# Side-chain changes in a minibinder against a DUF3024 domain-containing protein

A lone leucine, set among the aspartates and arginines of a helix, marked the binding site on this DUF3024 domain-containing protein from Hyphomicrobiales. All structures and binding outcomes here were computed, and none was measured.

Target sequence: MAATMLGMSMGGKAQPNDLDKRRVERALKTRRRYRYVEPAVQPVPGGYRIESACCSRNIDPDGGIVDIALLLFDEEQGQWDLFRKDHGKGLWAWDCRHARLSAVLDVLTFDEHRKFWQ

Starting binder, 78 residues: MSVSEEVKELLKKFSDEEFEEIVKYFKENVPAENPELAKELKGKIRSPEEFFEIIKKNLDEDQLQAFLDYLKEVFKKR

That leucine, target Leu19, was met by binder Phe26, Pro31 and Ala66. Tyr25 in the binder's second helix hydrogen-bonded to target Asp18, and the loop after it ran along the site. Binder Glu33, Asp60, Asp69 and Glu73 formed salt bridges with target Arg23, Arg100, Arg26 and Arg22, respectively. Each candidate was made from the best design so far, called the parent, and compared with it.

## E73N

The predicted verdict on E73N was greatly reduced binding. Glu73, in the binder's fifth helix, had formed a salt bridge with target Arg22, which the shorter, neutral asparagine hardly reached. The lost charge pair or asparagine's poor fit to helices may have contributed, but this candidate could not separate them. The change was dropped.

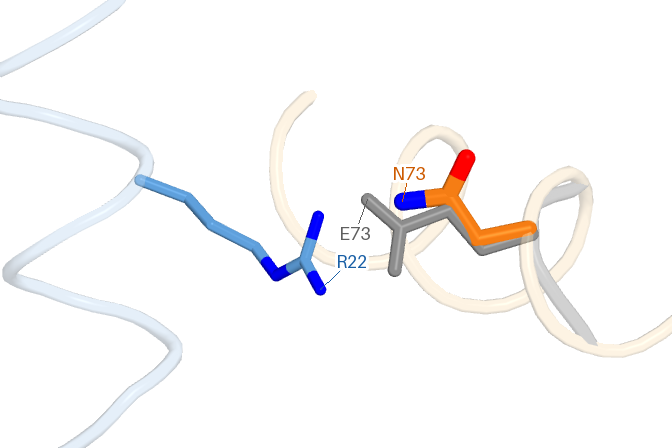
E73N beside target Arg22, with the old binder laid onto the new pose, the old side chain gray, the new one orange and the target blue. These views use one predicted model apiece and draw its polar contacts as dashes; the text follows the consensus of the predictions, so the two can differ.

## D62V

All told, the D62V variant was predicted to bind far more weakly and was set aside. Binder Asp62, in the fifth helix, had only grazed target Arg23 and Ser102. Valine still brushed Arg23, but binder Ala66 lost its packing against target Leu19. Removing an acid near an arginine, or placing a branched residue in the helix, may have shifted the fit.

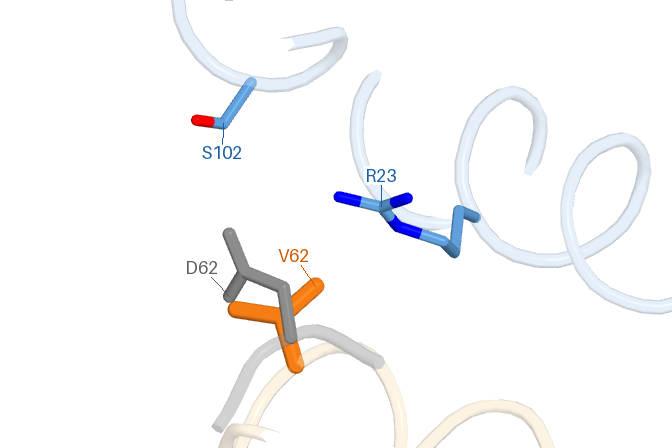
D62V with target Arg23 and Ser102.

## V30P

For V30P, computed binding came out level with the parent, which stayed in place. Valine in this binder loop had skimmed target Asn17, whereas proline made a backbone hydrogen bond to it. Binder Tyr25 gained a hydrogen bond to the target's Leu19 backbone, and binder Ala66 settled against target Arg22 and Arg23. These added contacts brought no clear benefit.

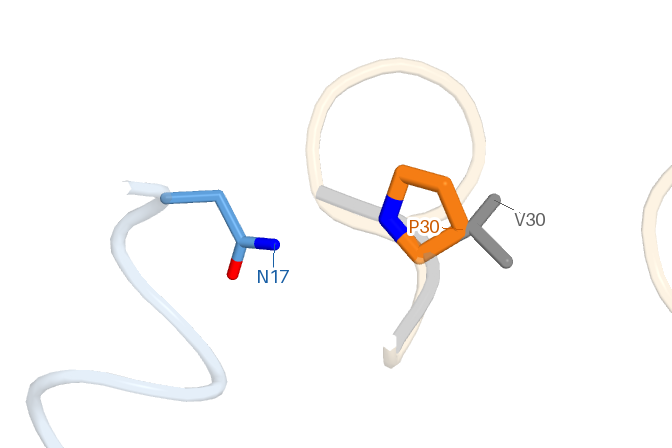
V30P with target Asn17.

## Y25N and E33M

With Y25N and E33M included, the binder was expected to fall far short of the parent. Binder Tyr25 had engaged target Asp18, while binder Glu33 had paired with target Arg23, rested against Arg100 and hydrogen-bonded to the Leu101 backbone. The candidate could not be placed reliably and was discarded. Losing the ring, the charge or both could have been responsible.

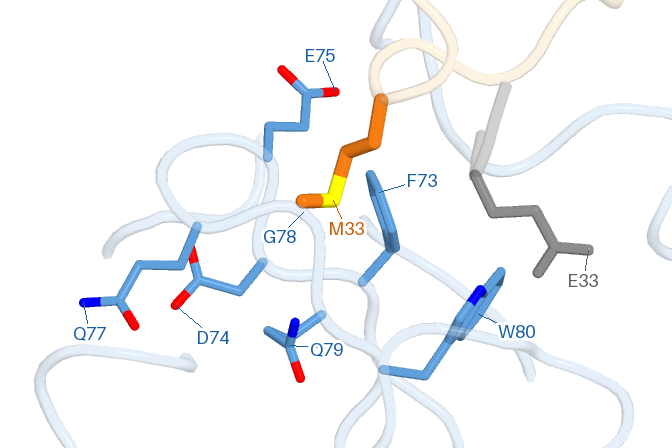
E33M laid onto the earlier design's pose, with target residues including Phe73 and Trp80.

## F26L

When the binder carried F26L, its predicted affinity rose. Phe26, in the binder's second helix, had packed against target Leu19, which the smaller leucine scarcely touched. However, binder Tyr25 now packed against Leu19 and hydrogen-bonded to its backbone, and binder Ala32 reached target Trp80. Trimming the ring plausibly let nearby residues seat better. This candidate became the parent.

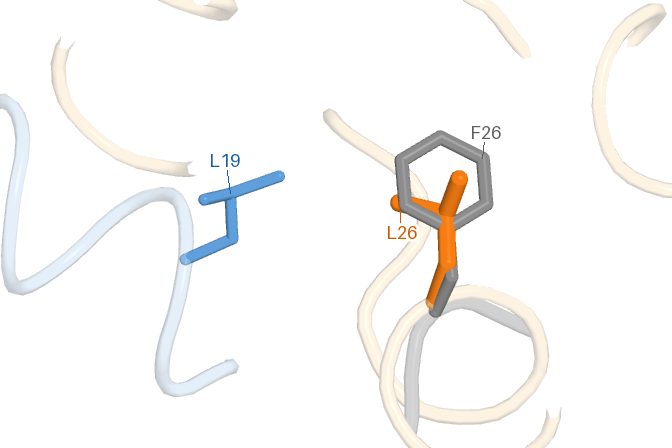
F26L with target Leu19.

## A66R

The computed verdict on A66R was sharply reduced binding. In the parent, Ala66 of the binder's fifth helix lay against target Arg22 and Arg23, and with arginine there no dependable binding arrangement emerged. A long, positive side chain probably had too little room and faced two like charges. Alanine stayed.

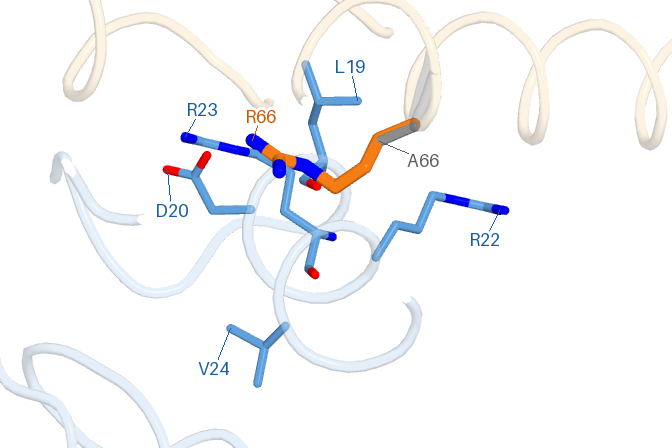
A66R laid onto the earlier design's pose, with target Leu19, Asp20, Arg22, Arg23 and Val24.

## Y25F

Overall, the Y25F variant bound more weakly in the predictions and was not kept. Phenylalanine preserved binder Tyr25's packing against target Asp18 and Leu19, but lost its hydrogen bonds to Asp18, Arg22 and the Leu19 backbone. Because the two residues differ only by a hydroxyl, the result suggested that this polar tip added something the ring could not supply alone.

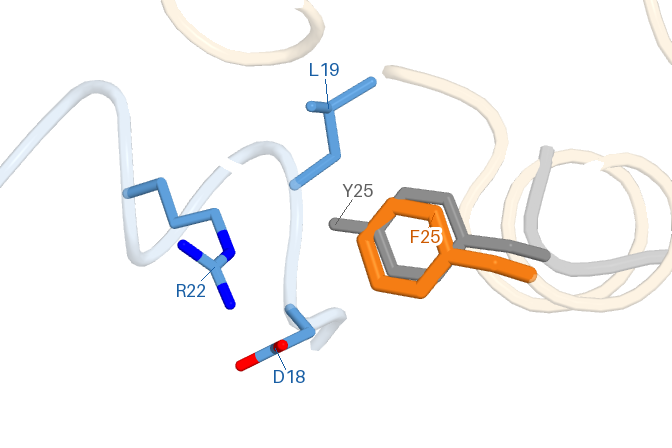
Y25F with target Asp18, Leu19 and Arg22.

## S4A

Modelled binding for the S4A variant showed parity with the parent. Neither serine nor alanine at this position in the binder's first helix made a lasting contact with the target, consistent with the lack of effect. Serine was retained.

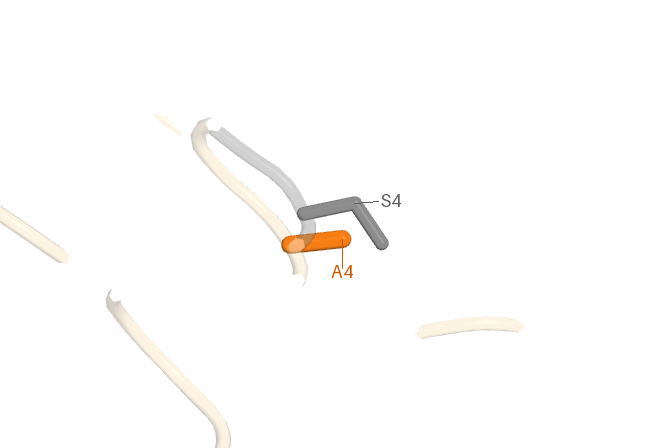
S4A, with no target residue close enough to be drawn.

## V30P and Q65M

With V30P and Q65M together, the binder was predicted to outbind the parent, and both changes were carried forward. Binder Pro30 kept the backbone hydrogen bond to target Asn17 that valine already made in this parent. Met65, in the binder's fifth helix, lay against target Arg26 as glutamine had, while binder Ala32 lost its packing with target Gln15.

These contacts did not explain the gain. Proline may have stiffened the loop, and methionine may have suited the arginine's hydrocarbon stem. V30P alone had been neutral, but on an earlier parent, so neither change could take the credit.

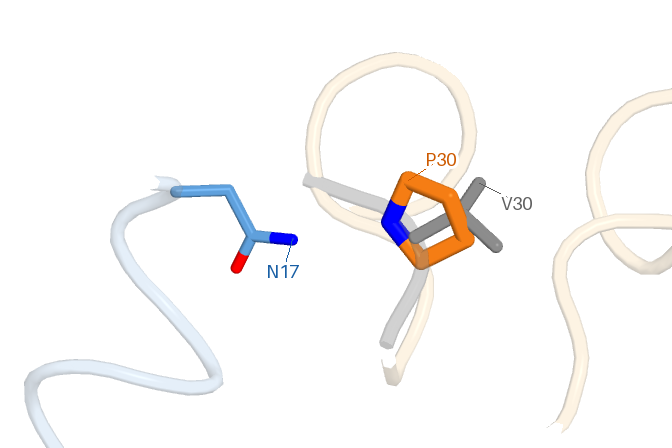
V30P with target Asn17.

## D69Q

When the binder carried D69Q, its computed affinity held steady. Asp69, in the binder's fifth helix, gave up its salt bridge with target Arg26, and glutamine made only glancing contact with Arg22 and Arg26. The bridge appeared dispensable, as can happen when water competes for charged groups. The parent was unchanged.

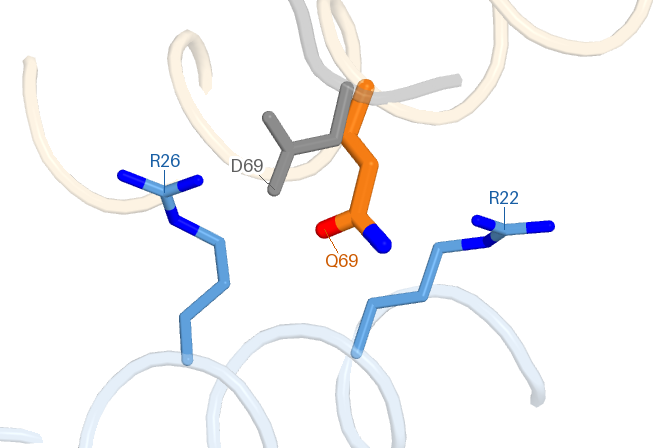
D69Q with target Arg22 and Arg26.

## E73M

The verdict on E73M was unchanged predicted binding, and it was not adopted. Binder Met73 only brushed target Arg22, so the salt bridge disappeared, as did binder Tyr25's hydrogen bond to that arginine. This argued against charge loss alone as the cause of the E73N result. Methionine's length and preference for helices might explain the difference, although the two changes were made on different parents.

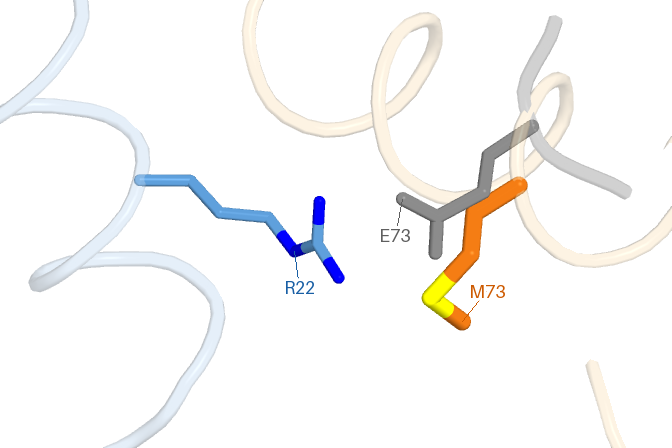
E73M with target Arg22.

## Y25F and E33V

Taken together, Y25F and E33V left a variant expected to bind far more weakly. It had no trustworthy placement on the target and was dropped. Besides removing the binder's Tyr25 hydroxyl, it removed the loop glutamate that had reached target Arg23, Arg100 and the Leu101 backbone, albeit near the like charge of Asp20. Y25F alone had cost less on an earlier parent, hinting that the short, nonpolar valine added to the loss.

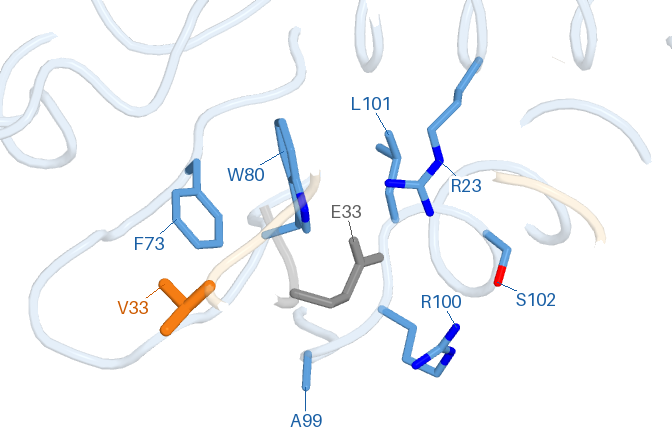
E33V laid onto the earlier design's pose, with target residues including Arg23, Arg100 and Leu101.

## Y25L and E73I

Binding was computed for Y25L with E73I, and the result was a large loss relative to the parent. Binder Tyr25 and Glu73 had both made polar contacts with target Arg22, which neither hydrophobic replacement could supply through its side chain. Leucine also lacked the ring that had covered target Asp18 and Leu19. No reliable complex emerged, the two effects could not be separated, and neither change was kept.

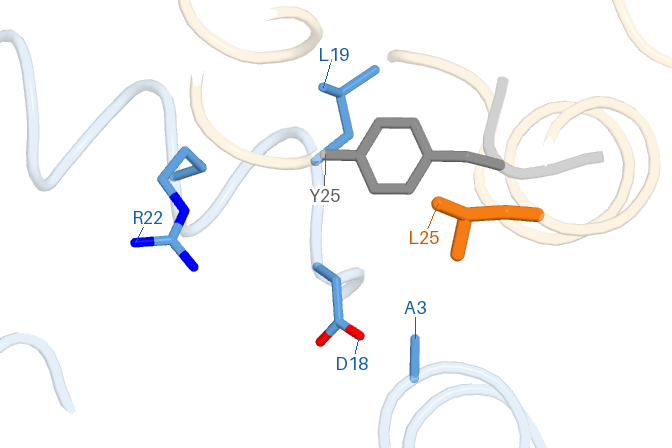
Y25L with target Ala3, Asp18, Leu19 and Arg22.

## D69N

With D69N included, the binder was predicted to track the parent closely. Binder Asn69 traded the salt bridge with target Arg26 for a hydrogen bond to Arg22. As with D69Q, a neutral amide seemed to serve about as well as the acid. Aspartate remained in the parent.

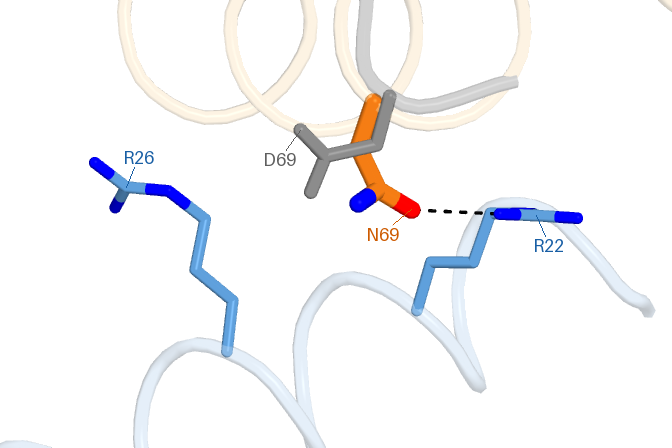
D69N with target Arg22 and Arg26.

## N29K and Q63S

When the binder carried N29K and Q63S, its modelled affinity fell steeply. In the binder loop, Asn29 had packed against target Asn17 and Asp18 and hydrogen-bonded to the Asp18 backbone. Lysine kept the Asn17 contact but bonded to the target's Pro16 backbone instead. In the binder's fifth helix, Gln63 had rested on target Arg23, whereas serine only grazed Arg23 and Leu19.

Binder Asp60 and Asp62 also lost the salt bridges they made in the parent to target Arg100 and Arg23. This suggested a wider disturbance that could have come from either change, and both were dropped.

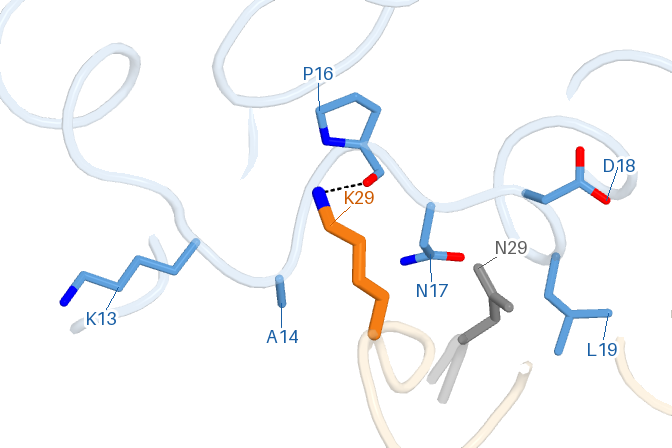
N29K with target residues including Pro16, Asn17 and Asp18.

## A32H

All told, the A32H variant was predicted to bind more weakly, so alanine stayed. Ala32 in the binder loop had nestled against target Phe73 and Trp80, with a backbone hydrogen bond to Asp20. Histidine kept only the Phe73 contact. Binder Asn29 exchanged packing for a backbone hydrogen bond at target Asn17, and binder Glu33 lost its packing against target Arg100. The bulkier side chain probably displaced the loop.

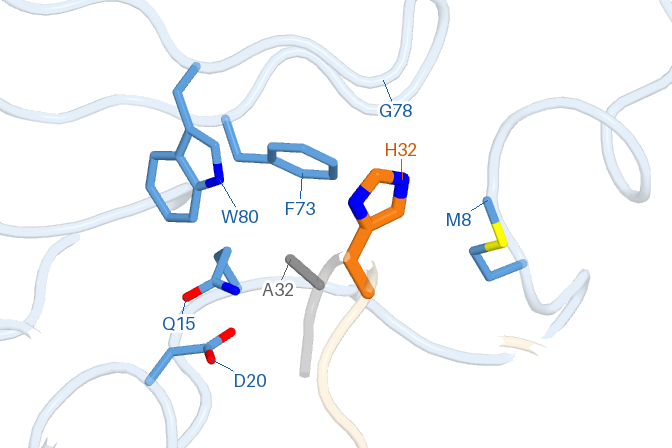
A32H with target residues including Asp20, Phe73 and Trp80.

## Y25N and D62F

The predicted verdict on Y25N with D62F was severely reduced binding, and the parent stood. Asparagine was probably too short to reproduce binder Tyr25's contacts with target Asp18, Leu19 and Arg22, and phenylalanine could not replace binder Asp62's salt bridge to target Arg23. The candidate's position on the target was uncertain, and the loss could not be assigned to one change.

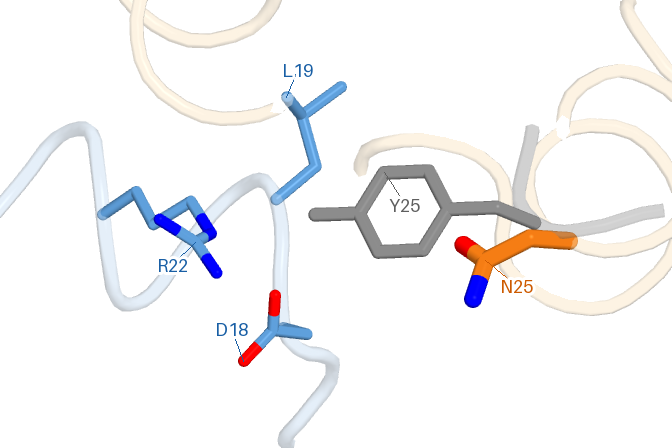
Y25N laid onto the earlier design's pose, with target Asp18, Leu19 and Arg22.

## The design with F26L, V30P and Q65M

The best design carried F26L, V30P and Q65M. It was predicted to bind better than the starting binder, and its interface was modelled with confidence.

Final sequence: MSVSEEVKELLKKFSDEEFEEIVKYLKENPPAENPELAKELKGKIRSPEEFFEIIKKNLDEDQLMAFLDYLKEVFKKR

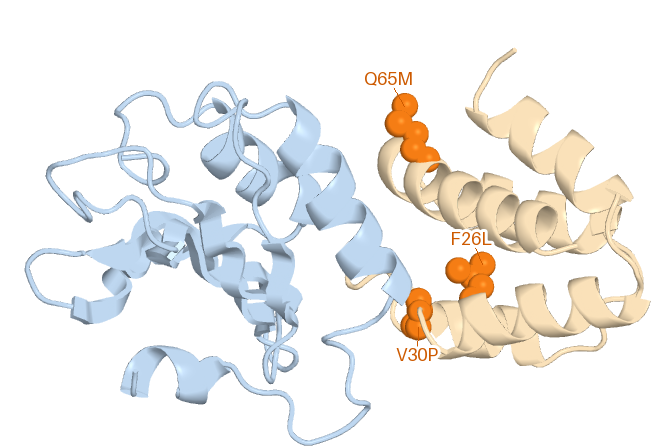
The whole final complex, with the target pale blue, the binder pale orange and side chains that differ from the start as orange spheres.

## What the predictions favored

Around target Asp18 and Leu19, the predictions favored tyrosine at binder position 25, offering both a ring and a hydroxyl, with leucine preferred over phenylalanine beside it. Every candidate lacking Tyr25 fared worse, although only Y25F tested it alone. Small side chains suited binder position 32, against target Phe73 and Trp80, and position 66, against target Arg22 and Arg23.

Near target Arg23 and Arg100, the favored design kept binder Glu33, Asp60, Asp62 and Gln63, while binder Asn29 held the target's Asp18 backbone. Of these, only Asp62 was changed alone, and Asp60 was never changed. Binder Pro30 and Met65 were favored as a pair.

Other salt bridges seemed less necessary, since binder position 69 accepted either amide and position 73 accepted methionine. The changes to avoid, by these predictions, were removing the Tyr25 hydroxyl, putting valine at 62 or asparagine at 73, adding bulk at 32, and introducing a large, positive side chain at 66, facing the target's arginines.